The target is a RidA family protein from Rhodospirillales.

Target sequence: MKMINHQPATVHKPFSAYALATEVQDATRWLHISGQVGADSDGNPVEGIEGQLEAIFFKLGEILKEAGMDRTNLVKITIFLTRAEDAGVMRKVRDRFMAGHLCASSLLIVAGLSSPNWLAEVEAVAAA

Starting nanobody (VHH), numbered sequentially along the chain: EVQLVESGGGLVQAGGSLRLSCVASGITLKDDQLAWYRQPPGNERDWVATIDDEETYYADSVKGRFTVSRDNAKNTLYLQMNSLEPEDTATYYCWDYNHKIWGQGTLVTVSS

Folding the sequences together gives this model.
Amino acid sequence: MKMINHQPATVHKPFSAYALATEVQDATRWLHISGQVGADSDGNPVEGIEGQLEAIFFKLGEILKEAGMDRTNLVKITIFLTRAEDAGVMRKVRDRFMAGHLCASSLLIVAGLSSPNWLAEVEAVAAA
Amino acid sequence: EVQLVESGGGLVQAGGSLRLSCVASGITLKDDQLAWYRQPPGNERDWVATIDDEETYYADSVKGRFTVSRDNAKNTLYLQMNSLEPEDTATYYCWDYNHKIWGQGTLVTVSS
Repeated sequence: MKMINHQPATVHKPFSAYALATEVQDATRWLHISGQVGADSDGNPVEGIEGQLEAIFFKLGEILKEAGMDRTNLVKITIFLTRAEDAGVMRKVRDRFMAGHLCASSLLIVAGLSSPNWLAEVEAVAAA
Repeated sequence: EVQLVESGGGLVQAGGSLRLSCVASGITLKDDQLAWYRQPPGNERDWVATIDDEETYYADSVKGRFTVSRDNAKNTLYLQMNSLEPEDTATYYCWDYNHKIWGQGTLVTVSS
């Protein structure tokens, strides 16, 4: 499997640490990861946006590990926040988790998630 | 044989500079997403810097001090390290995200 990020010279650079496009060639496995919310191991909401995002990315890492993958297999992530002011904290936590791996990304500010207790949700696609 | 070979490590005084090189053979680095990692003694490998096309990204601990670059004609990745501190002491590895291959590492020791 080969993963290639694209940056056309005629398109502005990414606004943060992501890729404009991630191409996957010759993948034999695909992993679609359901949106994760900021819950602890008992399913209770973690206090505050930073804690919720840390729980989310921890769970993404554990799901990838279960499939025999890691963050370098991530092709695309989609981040849902309920408050625009949390984007800075999201970038900090995401960049720590990604540790230099760049992949396709979308960030959306949404009117709400499945409960008002959730401040963020992240879904992902990985390949190998 | 496909390999990445780091060089340029050594002993340096705090505040000094070093330039690391990573030469590829058996693969072409052009268009690859490339990174430097470091492994401090007794610790795990930590991300240092990434270059993807012309875009560069840095860990907070090295921003403003380190510069990653590449020379496609020489098939070589570089790390210019300035204002070195004792906490920069580590074995430095190059990584190719596209081919999923590590170099063998080069040791940098920064004395106070």

Nothing here has been tested at the bench: the structures and all effects on binding are a model's predictions.

## E55Y, Y57L and Y97N

The first mutant changes three binder residues. In CDR2, E55 forms a salt bridge with target K13, and Y57 lies against target A17 and L102. In CDR3, Y97 rests on target T72, G100 and H101.

Computed binding goes up, and this mutant becomes the working design. Y55 hydrogen-bonds to the backbone of target S16 and A17, L57 keeps the contacts of the tyrosine it replaces, and N97 only grazes the target. Binder Q33 trades its hydrogen bonds with target N5 and G100 for one to the L102 backbone. Since the substitutions come together, none can be credited alone.

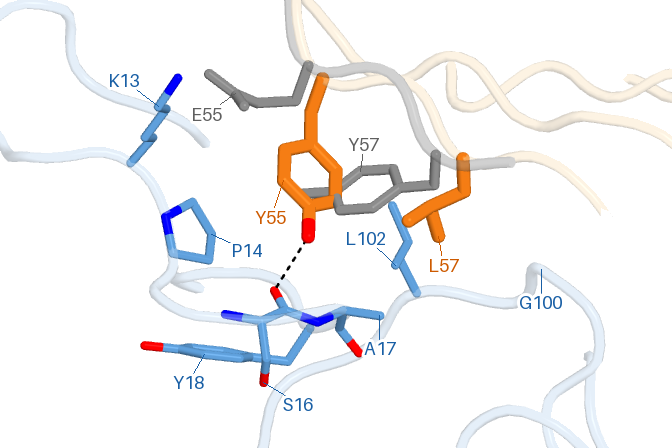
Y57L and E55Y near target K13, S16, A17 and L102, with old side chains in gray, new ones in orange and target residues in blue. Dashes in these pictures mark polar contacts in a single prediction; the discussion ignores those that don't recur across predictions.

## Q33F, Y55K and N97Y

Binder Q33, in CDR1, bonds to the backbone of target L102, binder Y55 bonds to that of target S16 and A17, and binder N97 makes little contact. They become phenylalanine, lysine and tyrosine, respectively.

The mutant scores far below the working design and is dropped. The model cannot place it reliably on the target, so there are no new contacts to interpret. Lost backbone hydrogen bonds may contribute, but the individual effects cannot be separated.

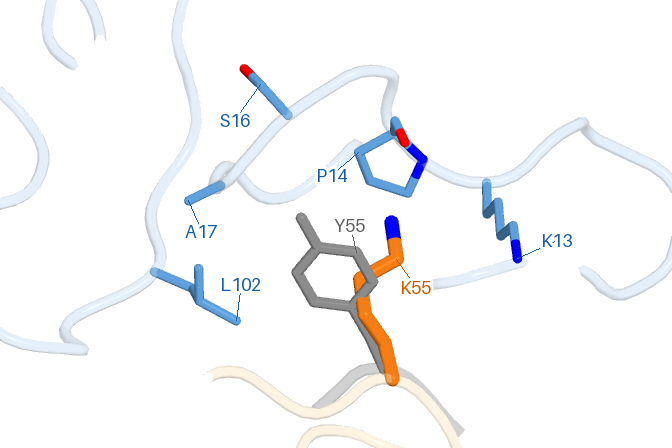
Y55K, overlaid on the earlier design's pose, near target K13, S16, A17 and L102.

## T50N

Binder T50, in CDR2, sits against target G100 and hydrogen-bonds to its backbone. With asparagine here, computed binding goes down sharply, and T50 stays. No dependable binding mode emerges. Glycine lets a partner come close to the main chain, and the longer amide may suit that tight approach less well than threonine does.

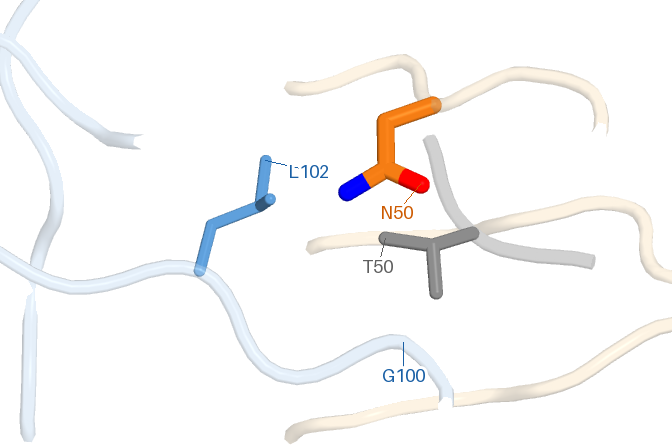
T50N beside target G100 and L102.

## T50S

Serine at the same binder position keeps a hydroxyl like the one facing target G100 but lacks threonine's methyl group. This mutant scores far below the working design and is set aside. Its placement is uncertain. A hydroxyl alone appears insufficient, perhaps because the methyl fills space and orients the hydrogen bond.

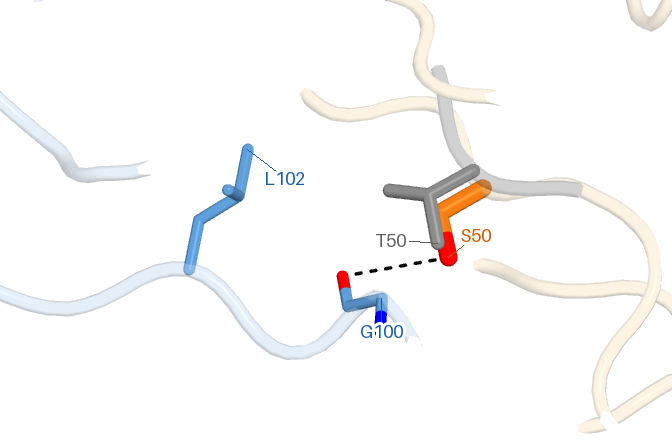
T50S beside target G100 and L102.

## Q33A

Binder Q33 leans on target L102 and bonds to its backbone; alanine cuts the side chain back to a methyl. Computed binding goes down steeply, so glutamine is retained. The model finds no convincing complex, plausibly because alanine has neither the reach nor the polar group for that hydrogen bond.

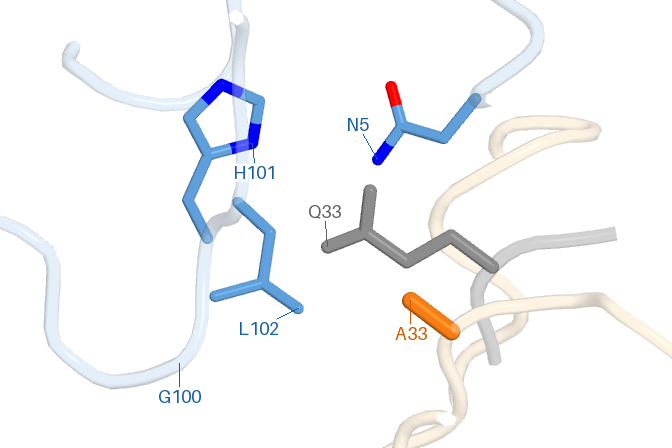
Q33A among target N5, G100, H101 and L102.

## K100S

In CDR3, binder K100 hydrogen-bonds to the backbone of target T72, a helix residue. The serine mutant scores far below the working design and is not kept. It has no well-defined position on the target. Serine is probably too short to span the gap that lysine crosses.

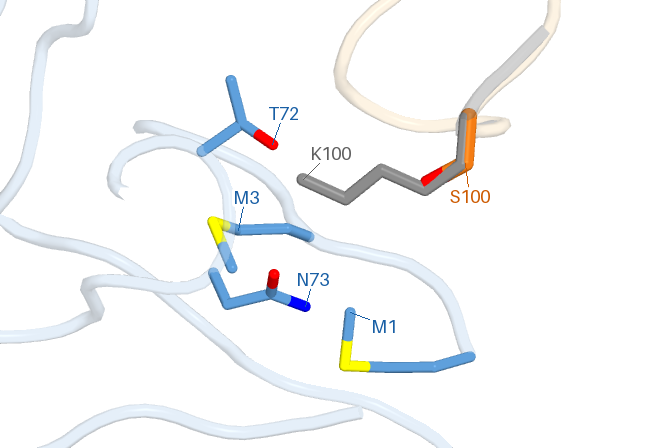
K100S, overlaid on the earlier design's pose, near target M1, M3, T72 and N73.

## Y55R

Arginine replaces binder Y55, which bonds to the backbone of target S16 and A17 and lies against A17 and L102. Computed binding goes up, and Y55R joins the working design.

R55 rests on target P14 and hydrogen-bonds to the backbone of S16 and Y18. Elsewhere, binder K100 gains contact with target M1, while binder L57 loses target A17. A flexible side chain tipped with hydrogen-bond donors likely suits the backbone carbonyls of this target loop better than a rigid ring does.

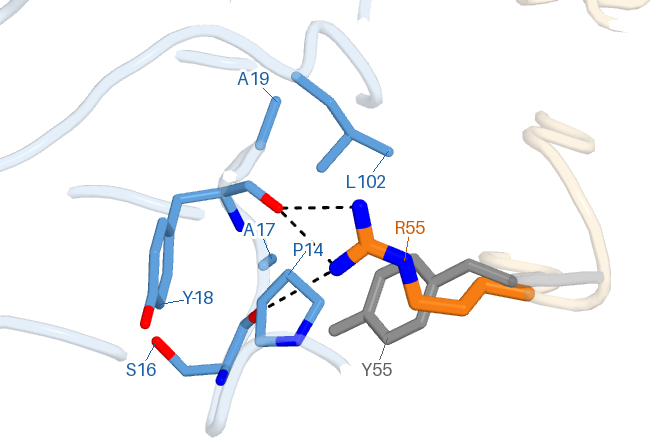
Y55R near target P14, S16, A17 and Y18.

## D52Q

Binder D52, in CDR2, hydrogen-bonds to target N5 and touches target L102. Glutamine lengthens the side chain and removes its charge. The mutant scores above the working design and takes its place.

Q52 has the same partners as the aspartate, while binder L57 regains target A17 and binder K100 leaves target M1. The contacts do not clearly explain the gain. One possibility is that a neutral amide costs less to bury beside a leucine than a carboxylate does.

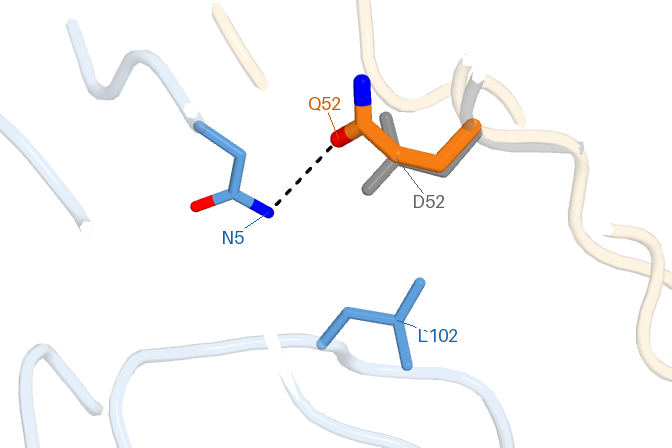
D52Q with target N5 and L102.

## T50V, L57W and N97S

This mutant alters binder T50, which bonds to the backbone of target G100; binder L57, which contacts target A17 and L102; and binder N97, which skims target M3, T72 and H101.

Computed binding goes down by a wide margin, and none of the substitutions is carried forward. No trustworthy arrangement is predicted. Valine has threonine's shape but no hydroxyl, making it a reasonable suspect, though the bulky tryptophan or the serine could also be responsible.

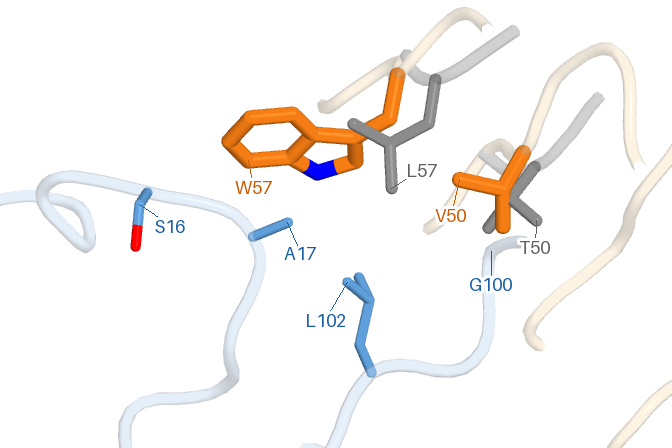
L57W and T50V near target S16, A17, G100 and L102.

## H99Y

Binder H99, in CDR3, lies against target K2 in the N-terminal strand. With tyrosine in its place, computed binding is essentially unchanged, and the working design keeps histidine. Y99 preserves the contact and adds a hydrogen bond to target K2. That bond may bring little because a lysine near the chain end can bond to water just as readily.

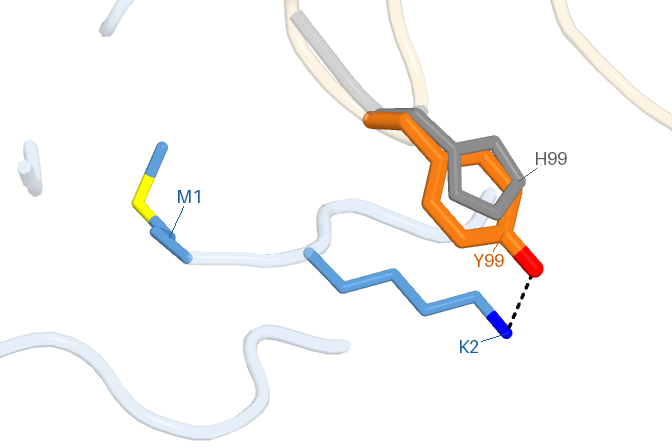
H99Y next to target M1 and K2.

## K100N

Binder K100 now lies along target M3 as well as bonding to the backbone of target T72. Changing it to asparagine gives a mutant that scores far below the working design, so lysine remains.

N100 has no lasting contact with the target, and binder N98 no longer nestles against target M3. New contacts elsewhere, including binder W95 with target T72, do not compensate. As with serine, the likely problem is lost reach, although lost charge may matter too.

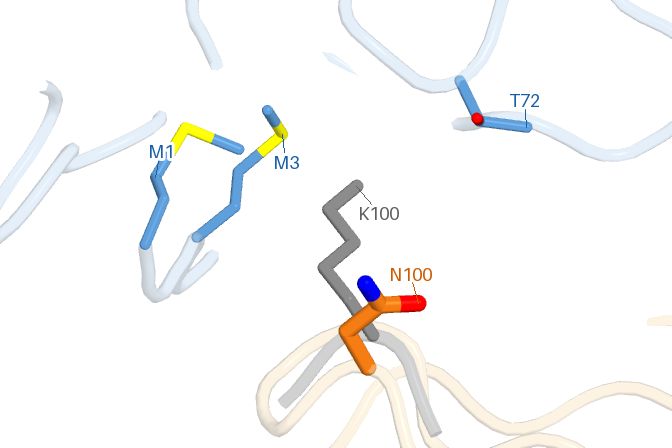
K100N near target M1, M3 and T72.

## R55Y

Binder R55 touches target P14 and bonds to the backbone of target Y18. This mutant returns it to tyrosine, now with Q52 present in the binder. Computed binding goes down, and arginine stays.

Y55 finds no consistent partner this time, although it bonded to the target loop when the binder carried D52. The result agrees with the earlier preference for arginine and suggests that a residue's modelled contacts depend on its neighbors.

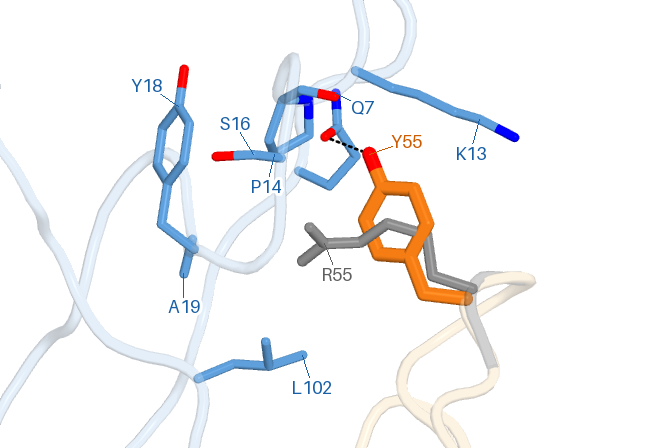
R55Y near target K13, P14, S16 and Y18.

## R55Q

Glutamine, shorter and uncharged, replaces the same binder arginine at target P14 and Y18. The mutant scores about level with the working design, which keeps R55.

Q55 hydrogen-bonds to the backbone of target S16 and touches target L102. Binder E54 also settles against target K13, and binder L57 against target G100. Positive charge thus seems dispensable at position 55; what arginine and glutamine share is a flexible donor able to reach the loop's backbone.

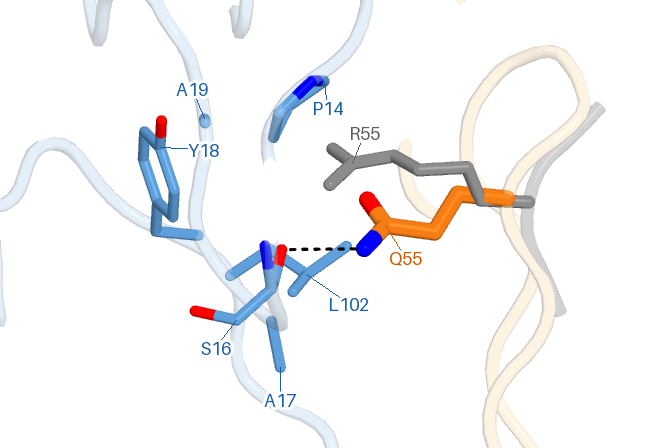
R55Q near target P14, S16, Y18 and L102.

## Q33R

Arginine takes the place of binder Q33, which contacts target L102 and bonds to its backbone. Computed binding goes down heavily, and the substitution is discarded. The model settles on no reliable complex. Arginine can donate hydrogen bonds, but its size and charge may be hard to accommodate beside the target leucine.

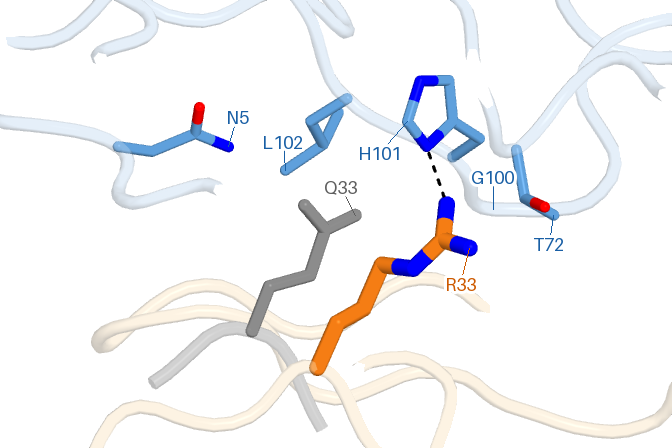
Q33R among target N5, T72, G100, H101 and L102.

## N97L

Binder N97 only brushes target M3, T72 and H101. Leucine is similar in size but nonpolar. The mutant scores far below the working design, and asparagine is kept.

L97 rests on target H101, and binder Y37 gains a bond to the backbone of target A99. However, binder Q52 loses target N5 and L102, and binder N98 loses its main-chain hydrogen bond with target M3. Leucine may shift the binder enough to sacrifice more valuable interactions than it adds.

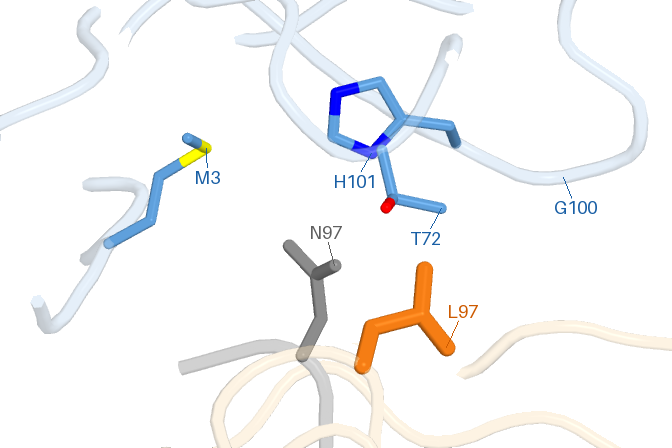
N97L among target M3, T72, G100 and H101.

## D53N

Binder D53, in CDR2, makes only glancing contact with target Q7. Asparagine keeps its shape and removes the charge. Computed binding goes down sharply, so D53 stays.

N53 just reaches target N5. Binder Q52 shifts its packing from target L102 to N5, binder R55 picks up target L102, and binder H99 loses target K2. These modest changes do not account for so large a drop. The aspartate may help shape CDR2 or contribute through its charge.

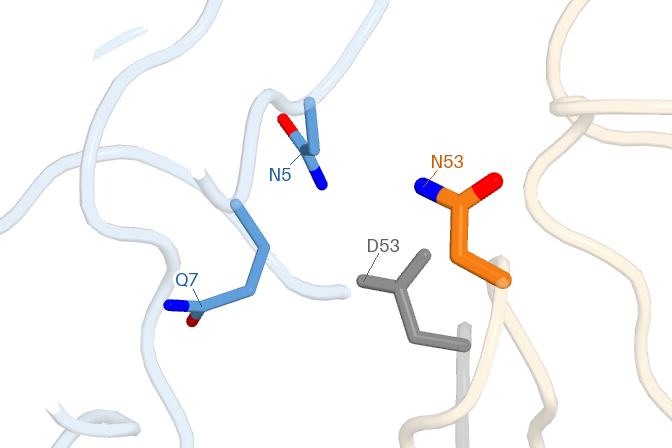
D53N near target N5 and Q7.

## Q33F

Phenylalanine, seen earlier in a triple mutant, now replaces binder Q33 alone, removing the amide that bonds to the backbone of target L102. The mutant scores below the working design and is not adopted.

F33 lies against target H101 and L102, but its ring cannot supply the hydrogen bond. Packing is also lost between binder T50 and target G100, binder Q52 and target L102, and binder L57 and target A17. The ring seems to offer partial compensation while unsettling its neighbors.

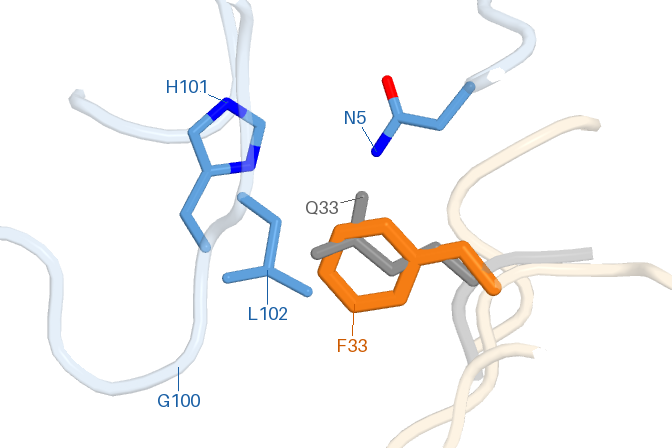
Q33F among target N5, G100, H101 and L102.

## T50N with Q52 and R55

Asparagine again replaces binder T50 at target G100, this time in a binder carrying Q52 and R55. Computed binding goes down by a large amount, and threonine remains.

Here the complex can be interpreted: N50 still touches target G100 and bonds to its backbone. Binder W47 gains a bond to the backbone of target A99, and binder Q52 packs against target N5. The contacts therefore do not explain the loss. Together with the serine result, it suggests that threonine's exact geometry matters.

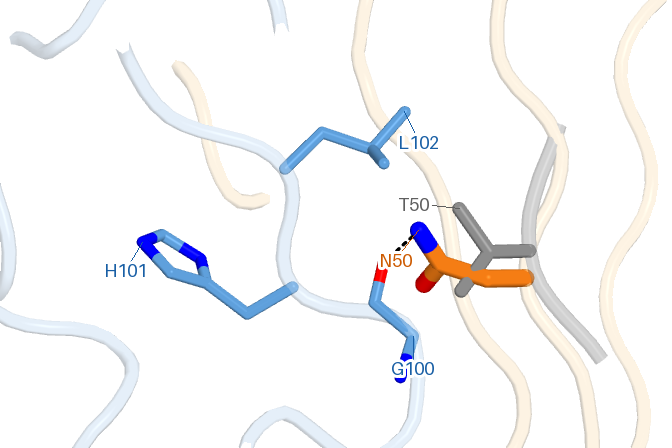
T50N beside target G100, H101 and L102.

## The resulting design

The best design overall is the working design reached with D52Q. It carries D52Q, E55R, Y57L and Y97N relative to the starting nanobody, scores far above it in computed binding, and has a confidently predicted interface.

Final sequence: EVQLVESGGGLVQAGGSLRLSCVASGITLKDDQLAWYRQPPGNERDWVATIQDERTLYADSVKGRFTVSRDNAKNTLYLQMNSLEPEDTATYYCWDNNHKIWGQGTLVTVSS

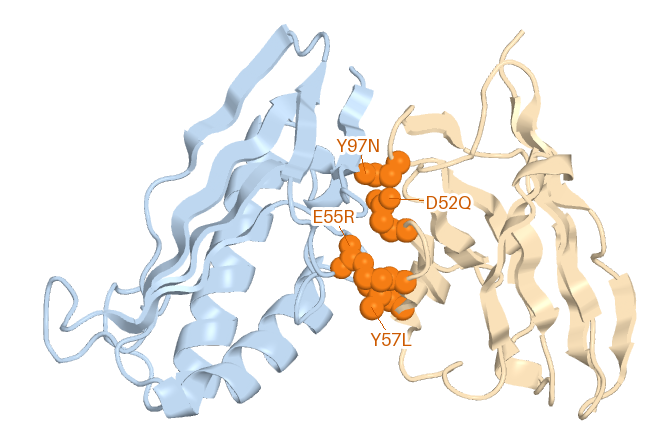
The whole final complex, with the target in pale blue, the binder in pale orange and the side chains that differ from the start as orange spheres.

## What the target wants from a binder

The predictions favor closely fitted polar side chains that reach the target's backbone. Around target G100 and L102, these are threonine at binder position 50 and glutamine at 33; every replacement tried at either lowers computed binding. Glutamine is preferred to aspartate at binder position 52, between target N5 and L102, and leucine at 57 provides nonpolar contact with target A17 and L102. In the binder framework, Y37 bonds to target R71 and W47 covers target A99 and G100, though neither is varied.

At the target loop from P14 to Y18, the model favors a flexible hydrogen-bond donor at binder position 55, either arginine or glutamine, over tyrosine. Nearby, binder E54 forms a salt bridge with target K13. In CDR3, binder N98 pairs with the main chain of target M3, and the long lysine at binder position 100 is favored for reaching the backbone of target T72. Binder position 99 accepts histidine or tyrosine.

The predictions argue against shortening binder K100, putting a tiny, aromatic or positively charged residue at 33, or treating serine and asparagine as equivalents of T50. They also caution against assuming that a residue with little contact is free to change: binder D53 and N97 hardly meet the target, yet D53N and N97L each greatly reduce computed binding.